# A nanobody against a RelE/ParE family toxin

The nanobody covers a largely hydrophobic surface on a type II toxin-antitoxin system RelE/ParE family toxin from Pseudomonadota. A leucine-rich helix at the toxin's C-terminus supplies much of it, alongside a short helix and the loop that follows.

Target sequence: MYEVVATPAFKLCLDRLICFLKTKYSPRKAQAIKSKIKKKLATNLPENPHIAPISNRLIELGIKDFRQYPVDKHNMVFYRINEDKKQLVLLAVMDSRQNIQKLLLEVMLLS

Starting nanobody: QVQLQESGGGLVQPGGSLRLSCAASGFTIKDSIMYWVRQAPEKGLEWVSTIGVSSGTTYYKESVKGRFTVSRDNAKNTLYLQMNSLKPEDAAQYYCATIILGPNGVFRYYRGQGTQVTVSS

Co-folded model of the target and the binder:
Amino acid sequence: MYEVVATPAFKLCLDRLICFLKTKYSPRKAQAIKSKIKKKLATNLPENPHIAPISNRLIELGIKDFRQYPVDKHNMVFYRINEDKKQLVLLAVMDSRQNIQKLLLEVMLLS
Amino acid sequence: QVQLQESGGGLVQPGGSLRLSCAASGFTIKDSIMYWVRQAPEKGLEWVSTIGVSSGTTYYKESVKGRFTVSRDNAKNTLYLQMNSLKPEDAAQYYCATIILGPNGVFRYYRGQGTQVTVSS
Repeated sequence: MYEVVATPAFKLCLDRLICFLKTKYSPRKAQAIKSKIKKKLATNLPENPHIAPISNRLIELGIKDFRQYPVDKHNMVFYRINEDKKQLVLLAVMDSRQNIQKLLLEVMLLS
Repeated sequence: QVQLQESGGGLVQPGGSLRLSCAASGFTIKDSIMYWVRQAPEKGLEWVSTIGVSSGTTYYKESVKGRFTVSRDNAKNTLYLQMNSLKPEDAAQYYCATIILGPNGVFRYYRGQGTQVTVSS
């Protein structure tokens, strides 16, 4: 059984996504999407942690062994498996059309 | 320990060119994502350019695309930003930066002290 570990970068990415969804739709819909993301990360992914492919986007940035997992049509989670500690380490969550390298800079540099 | 030191800034006329350098130590730039960011007076930090570990993968802010070129010399462990057709809006303190994944899975951010670019008519 794998433990899910959220990095500071992931938490900031999630906050940015939820703020965007509140503005675009409503607080109620944003909370529903947040709950769906958390549920999939807490249940589906730990049961089959190798289901998602290795992210070519992240490999090209020098970030190895991270996987990209579509939560739904528009939202994607990036994570790594730490086999030694049996952990799923969450890096980021974003709209699948966003630029991951720019998002990481913004949450690490500009926060 | 990771250190980044920028140089090559200065005063240039509009339309002029400058080449910024960022000397890195404590890590290998060929294996790390590298960024250029800038800060103008009364403004926050602004992303300018990114280069990944692949020599063919570069990204630019729309307003600098076609004028700026990011590159690196892995043998010198040095990042470059070639800035052509400089505009007054490009005047800023320029920083190089990197994000490194630590062994605990937490990203660490590093940024240099910066180098000043001034564009005067």

Numbering is sequential along each chain, not an antibody scheme. At the start, the binder's framework residues Val37, Leu45 and Trp47 lie against the C-terminal helix, while CDR1 and CDR2 make backbone hydrogen bonds to target Leu61 and Glu60. However plausible, the structures and binding effects described here are computed, not measured. Each round modifies the baseline, the best design so far.

## Round 1: histidine in place of Tyr59, tyrosine in place of Leu101, lysine in place of Arg108

This combination is predicted to bind worse and is dropped. In the baseline, Tyr59 of CDR2 rests on target Gln101, while in CDR3 Leu101 meets target Phe66 and Arg108 grazes target Met108. The variant cannot be placed reliably, so its contacts offer no explanation.

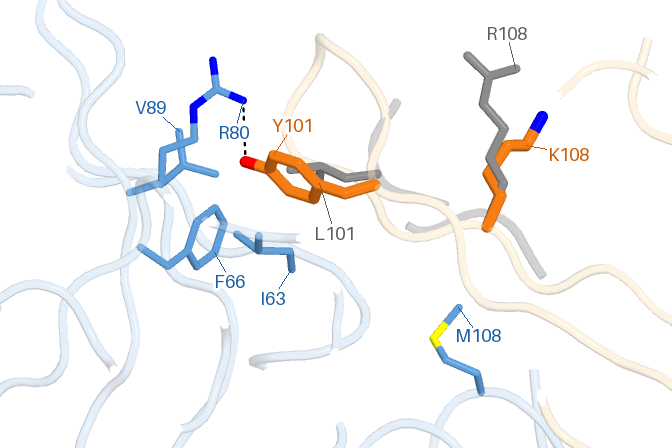
Tyrosine in place of Leu101 and lysine in place of Arg108 near target Phe66 and Met108, with old side chains gray, new ones orange and target residues blue. The close-ups each come from a single predicted structure, whose polar contacts are dashed; only those that persist from model to model count as bonds in the text.

## Round 2: leucine in place of Tyr109

The calculation strongly favors this CDR3 substitution, which enters the baseline. Like the tyrosine, the leucine lies against target Met108 and Leu109. With the partners unchanged, the likely reason is fit: this greasy stretch of helix may accommodate a compact aliphatic group better than a broad ring with a hydroxyl.

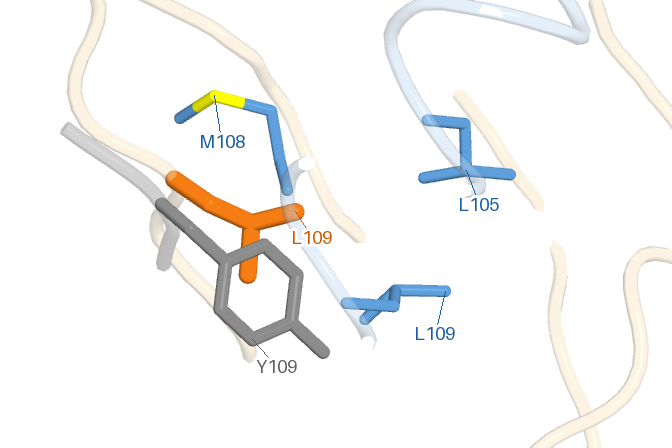
Leucine in place of Tyr109, beside target Leu105, Met108 and Leu109.

## Round 3: phenylalanine in place of Tyr35

The result is inferior by the score, so tyrosine stays in CDR1. Phenylalanine still covers target Leu105 and also contacts target Gln101, but cannot make the tyrosine's hydrogen bond to the Gln101 backbone. Since only a hydroxyl is removed, that bond probably accounts for the loss.

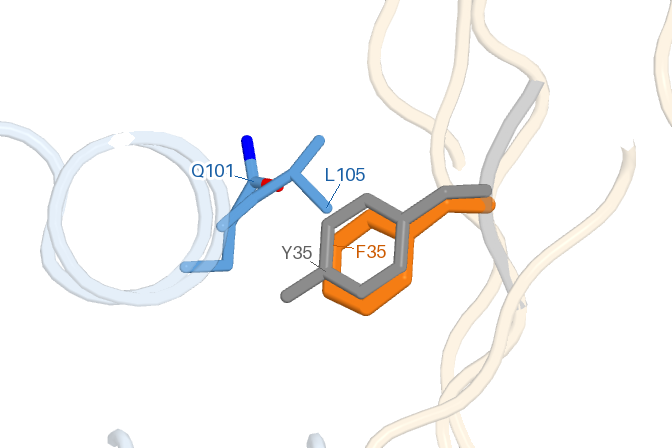
Phenylalanine in place of Tyr35, with target Gln101 and Leu105.

## Round 4: asparagine in place of Ser32, leucine in place of Phe107, alanine in place of Leu109

This variant is expected to be a stronger binder and becomes the baseline. In CDR1, residue 32 only brushes target Leu61 either way. In CDR3, Leu107 keeps target Leu91 and Met108 but trades Ile63 and Phe66 for Leu104, and Ala109 retains its predecessor's partners. Target Leu109 loses binder Leu45 and gains Tyr35 and Ala97. Smaller side chains may let the helix settle differently, but no single substitution can take the credit.

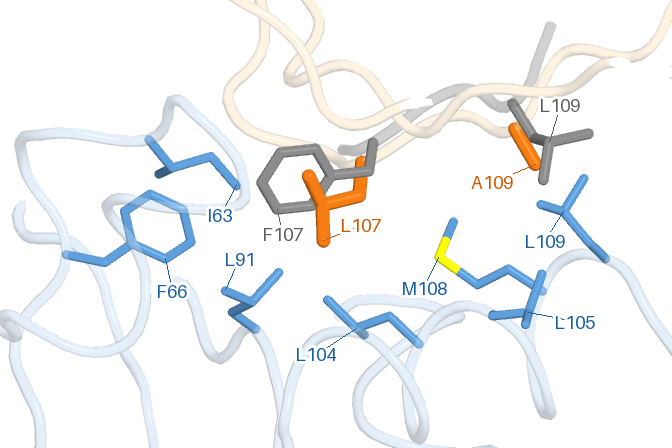
Leucine in place of Phe107 and alanine in place of Leu109, among target Leu91, Leu104, Met108 and Leu109.

## Round 5: leucine in place of Tyr35, valine in place of Leu101, glutamate in place of Val106

The calculation disfavors this set, and the baseline stands. Leu35 preserves the packing on target Leu105 and Leu109 but forfeits the bond to Gln101. In CDR3, Val101 keeps target Ile63 and Phe66, Glu106 remains peripheral, and Asn104 gains a hydrogen bond to target Lys85. Given round 3, the missing hydroxyl is a reasonable suspect.

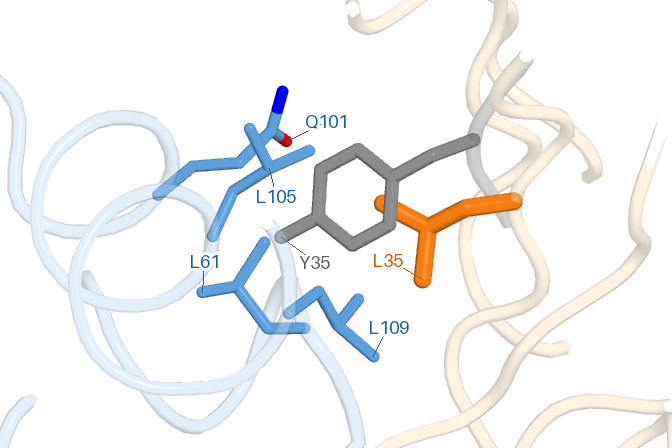
Leucine in place of Tyr35, near target Gln101, Leu105 and Leu109.

## Round 6: methionine in place of Tyr35, phenylalanine in place of Tyr59, methionine in place of Leu101

Predicted binding is worse, and none of these is kept. Met35 loses the bond to target Gln101, Phe59 loses one that Tyr59 now makes to target Glu60, and Met101 holds target Phe66 but not Ile63. Lost polar contacts and thinner packing could both contribute.

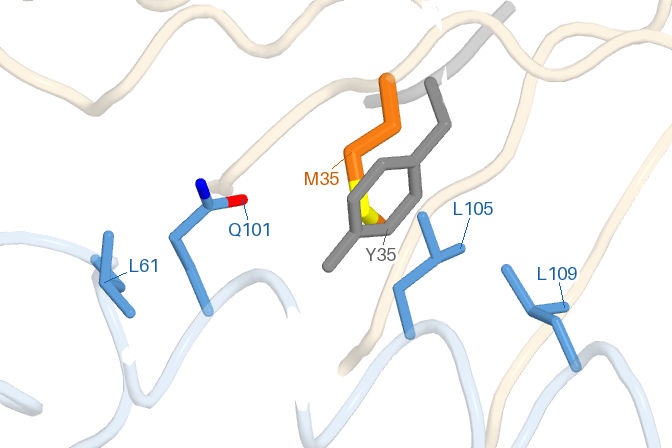
Methionine in place of Tyr35, near target Gln101, Leu105 and Leu109.

## Round 7: isoleucine in place of Ala109

Isoleucine is superior by the score and is carried forward. It touches the same target Met108 and Leu109, but the latter now lies against binder Val37 and Leu45 instead of Tyr35 and Ala97. A medium-sized aliphatic side chain plausibly fills space that alanine leaves open, without the bulk of tyrosine.

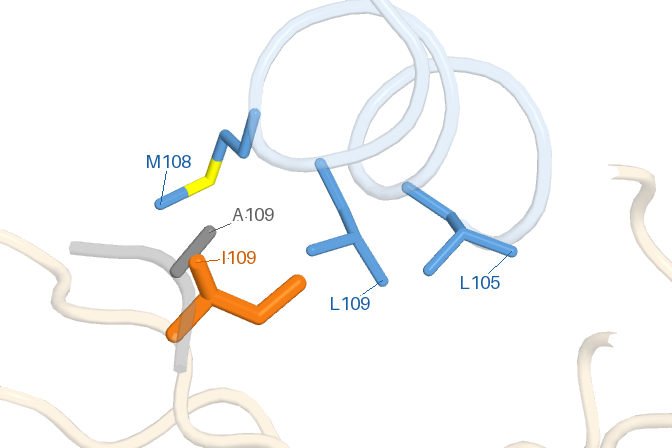
Isoleucine in place of Ala109, beside target Leu105, Met108 and Leu109.

## Round 8: leucine in place of both Tyr35 and Thr50, methionine in place of Asn104

This design is expected to be a much weaker binder and is discarded. In the baseline, Tyr35 and CDR2's Thr50 both hydrogen-bond to target Gln101, and the backbone of CDR3's Asn104 bonds to target Arg80. No trustworthy pose emerges for the variant, but leucine side chains cannot hydrogen-bond, so Gln101 may be left unsatisfied.

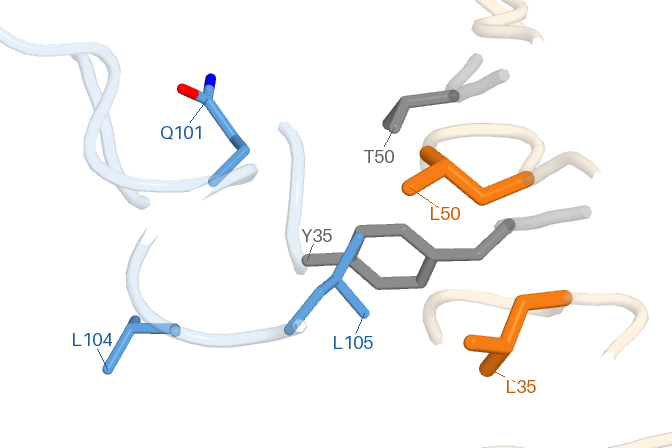
Leucines in place of Tyr35 and Thr50, with target Gln101, Leu104 and Leu105.

## Round 9: isoleucine in place of Leu107

The calculation heavily disfavors this isomer, so leucine remains. In the current baseline, Leu107 nestles among target Ile63, Phe66 and Leu91; the variant's placement is uncertain. Hydrophobicity hardly changes, which suggests that branching next to the backbone suits either the pocket or the CDR3 conformation poorly.

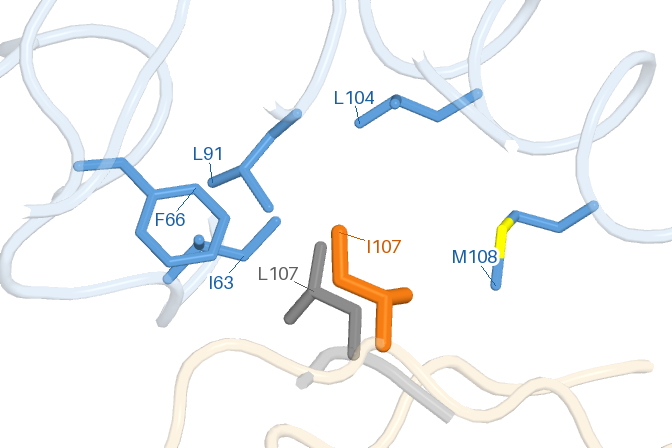
Isoleucine in place of Leu107, among target Ile63, Phe66 and Leu91.

## Round 10: lysine in place of Arg108

The two designs are about level by the score, and arginine is retained. Either cationic side chain merely skims target Met108. This hints that the loss in round 1 comes from the other substitutions, although the baseline has since changed.

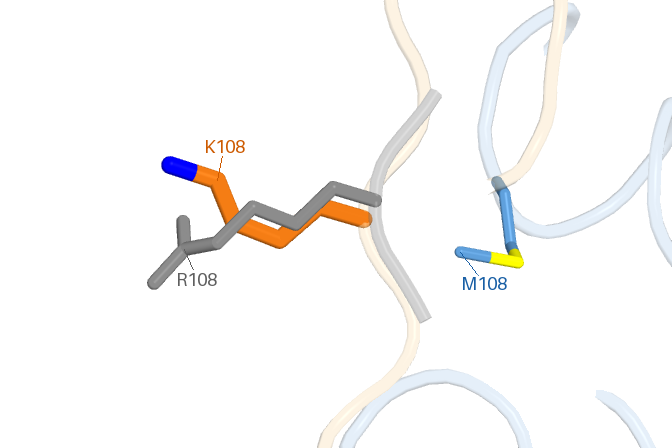
Lysine in place of Arg108, next to target Met108.

## Round 11: glutamate in place of Gly52, valine in place of Ile99, aspartate in place of Leu107

Together these are predicted to bind far worse, and they are set aside. There is no dependable model of the complex, but the baseline suggests causes. Asp107 would put a charge in the hydrophobic pocket, Glu52 in CDR2 would approach target Glu60, and Val99 would shorten a CDR3 side chain resting on target Leu104 and Met108. Their effects cannot be separated here.

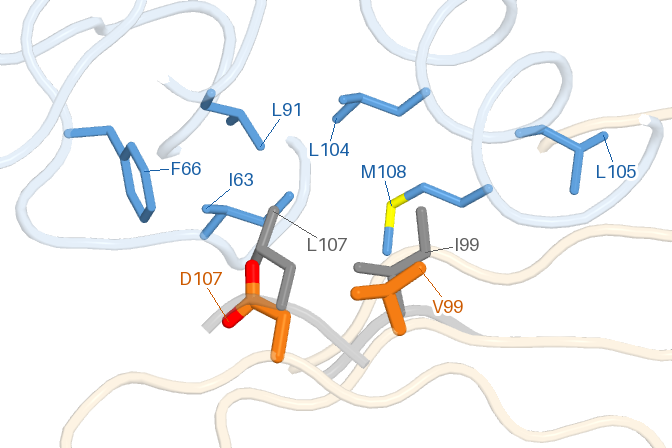
Aspartate in place of Leu107 and valine in place of Ile99, laid onto the earlier pose near target Phe66, Leu91, Leu104 and Met108.

## Round 12: proline in place of Ser55

Proline is favored by the calculation and joins the baseline. Neither residue at this CDR2 position makes lasting contact with the target. However, neighboring Ser54 gains packing and a backbone-to-backbone hydrogen bond with target Glu60, and binder Ile33 reaches target Ile63. Proline restricts the backbone, so it may hold the loop in a shape that matches the short helix.

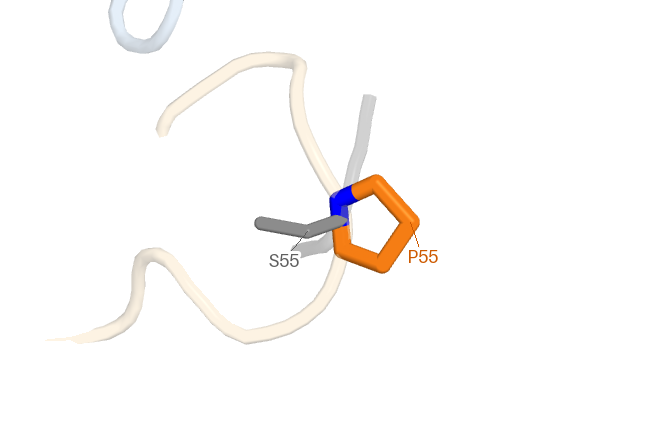
Proline in place of Ser55, with no target residue close enough to draw.

## Round 13: glycine in place of Ile33

A weaker binder is expected, so isoleucine stays in CDR1. The backbone bond to target Leu61 survives, but side-chain packing on Leu61 and Ile63 disappears. Binder Val53 also loses packing, and Tyr35 its bond to target Gln101. New CDR2 hydrogen bonds to target Glu60 apparently fail to compensate.

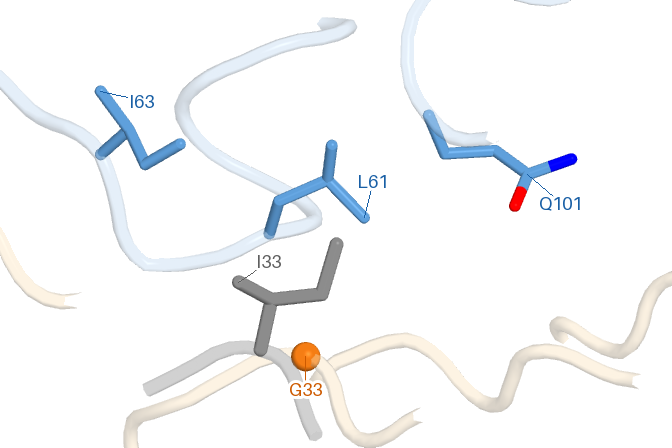
Glycine in place of Ile33, near target Leu61, Ile63 and Gln101.

## Round 14: leucine in place of Ile33

Predicted binding is essentially unchanged, and the baseline holds. Leucine reproduces both the backbone bond to target Leu61 and the packing on Leu61 and Ile63. Read with round 13, this suggests that the position needs hydrophobic bulk but tolerates either branching pattern.

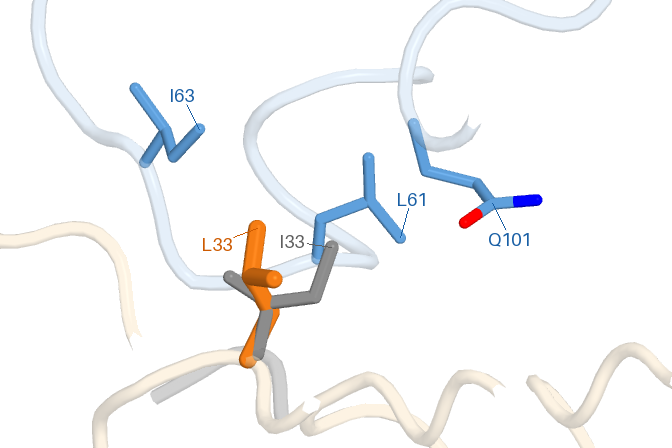
Leucine in place of Ile33, near target Leu61, Ile63 and Gln101.

## Round 15: tyrosine in place of Gly105

The calculation has no real preference, so glycine remains in CDR3. Its backbone bond to target Arg80 gives way to ring packing on Arg80, Asn82 and Val89. Elsewhere the binder gains contacts with target Lys85 and Met108 and loses others with Ile63 and Phe66. The gains and losses may simply cancel.

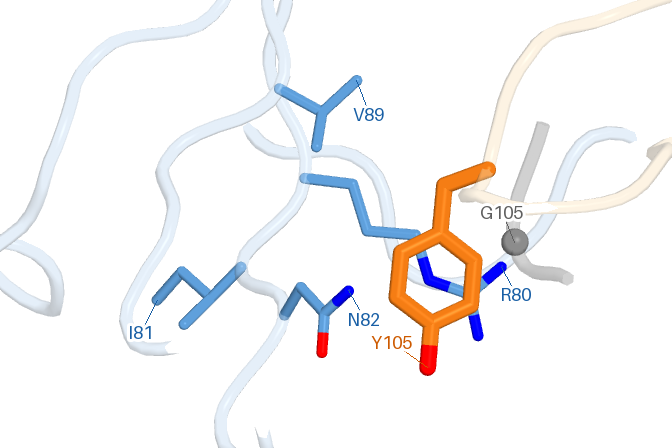
Tyrosine in place of Gly105, beside target Arg80, Asn82 and Val89.

## Round 16: glutamate in place of Gly52

This variant is far inferior by the score and is not adopted. Gly52 lightly touches target Glu60 and Leu61, and with glutamate the complex cannot be modelled confidently. Crowding, repulsion from Glu60 or strain in CDR2 could be responsible. This substitution alone might therefore suffice to explain round 11.

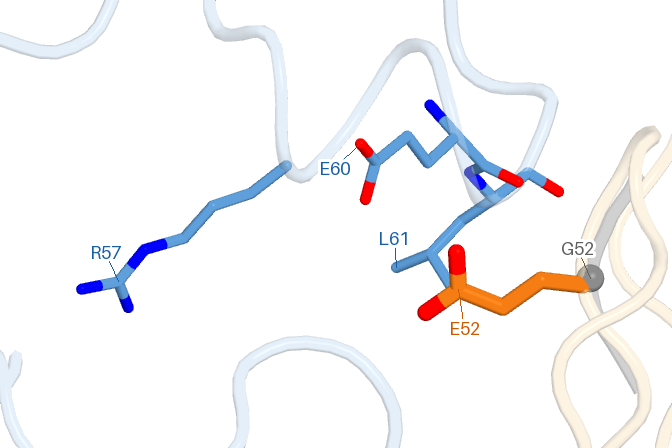
Glutamate in place of Gly52, laid onto the earlier pose near target Arg57, Glu60 and Leu61.

## The final design

The best design is that of round 12, predicted to bind far better than the start. It carries asparagine in place of Ser32, proline in place of Ser55, leucine in place of Phe107 and isoleucine in place of Tyr109, and its interface is modelled with confidence.

Final nanobody: QVQLQESGGGLVQPGGSLRLSCAASGFTIKDNIMYWVRQAPEKGLEWVSTIGVSPGTTYYKESVKGRFTVSRDNAKNTLYLQMNSLKPEDAAQYYCATIILGPNGVLRIYRGQGTQVTVSS

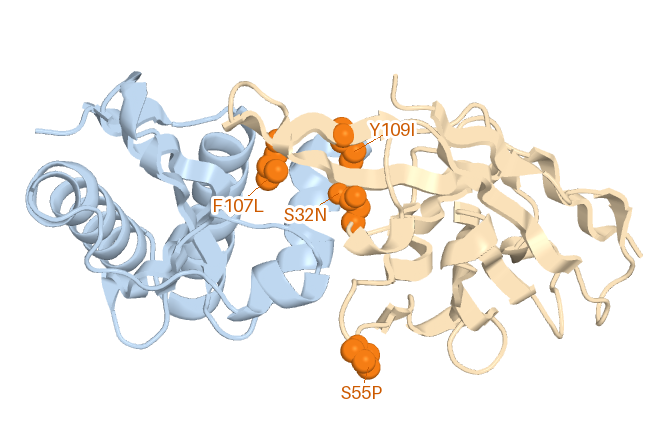
The final complex, with the target pale blue, the binder pale orange and side chains that differ from the start as orange spheres.

## What this target wants from a binder

The predictions favor aliphatic packing on the target's hydrophobic face. Binder position 109 suits isoleucine or leucine against target Met108 and Leu109, with Val37, Leu45, Trp47 and Ile99 of the binder covering more of that helix. Position 107 prefers leucine to isoleucine, whereas position 33 accepts either.

They also favor keeping the hydrogen bonds, most clearly from binder Tyr35 to the backbone of target Gln101, with binder Thr50 alongside. CDR2 does best with Gly52 and Pro55, its backbone paired with that of target Glu60.

The changes to avoid, by these calculations, are removing the hydroxyl of Tyr35, stripping the side chain from position 33, and placing isoleucine at 107 or glutamate at 52.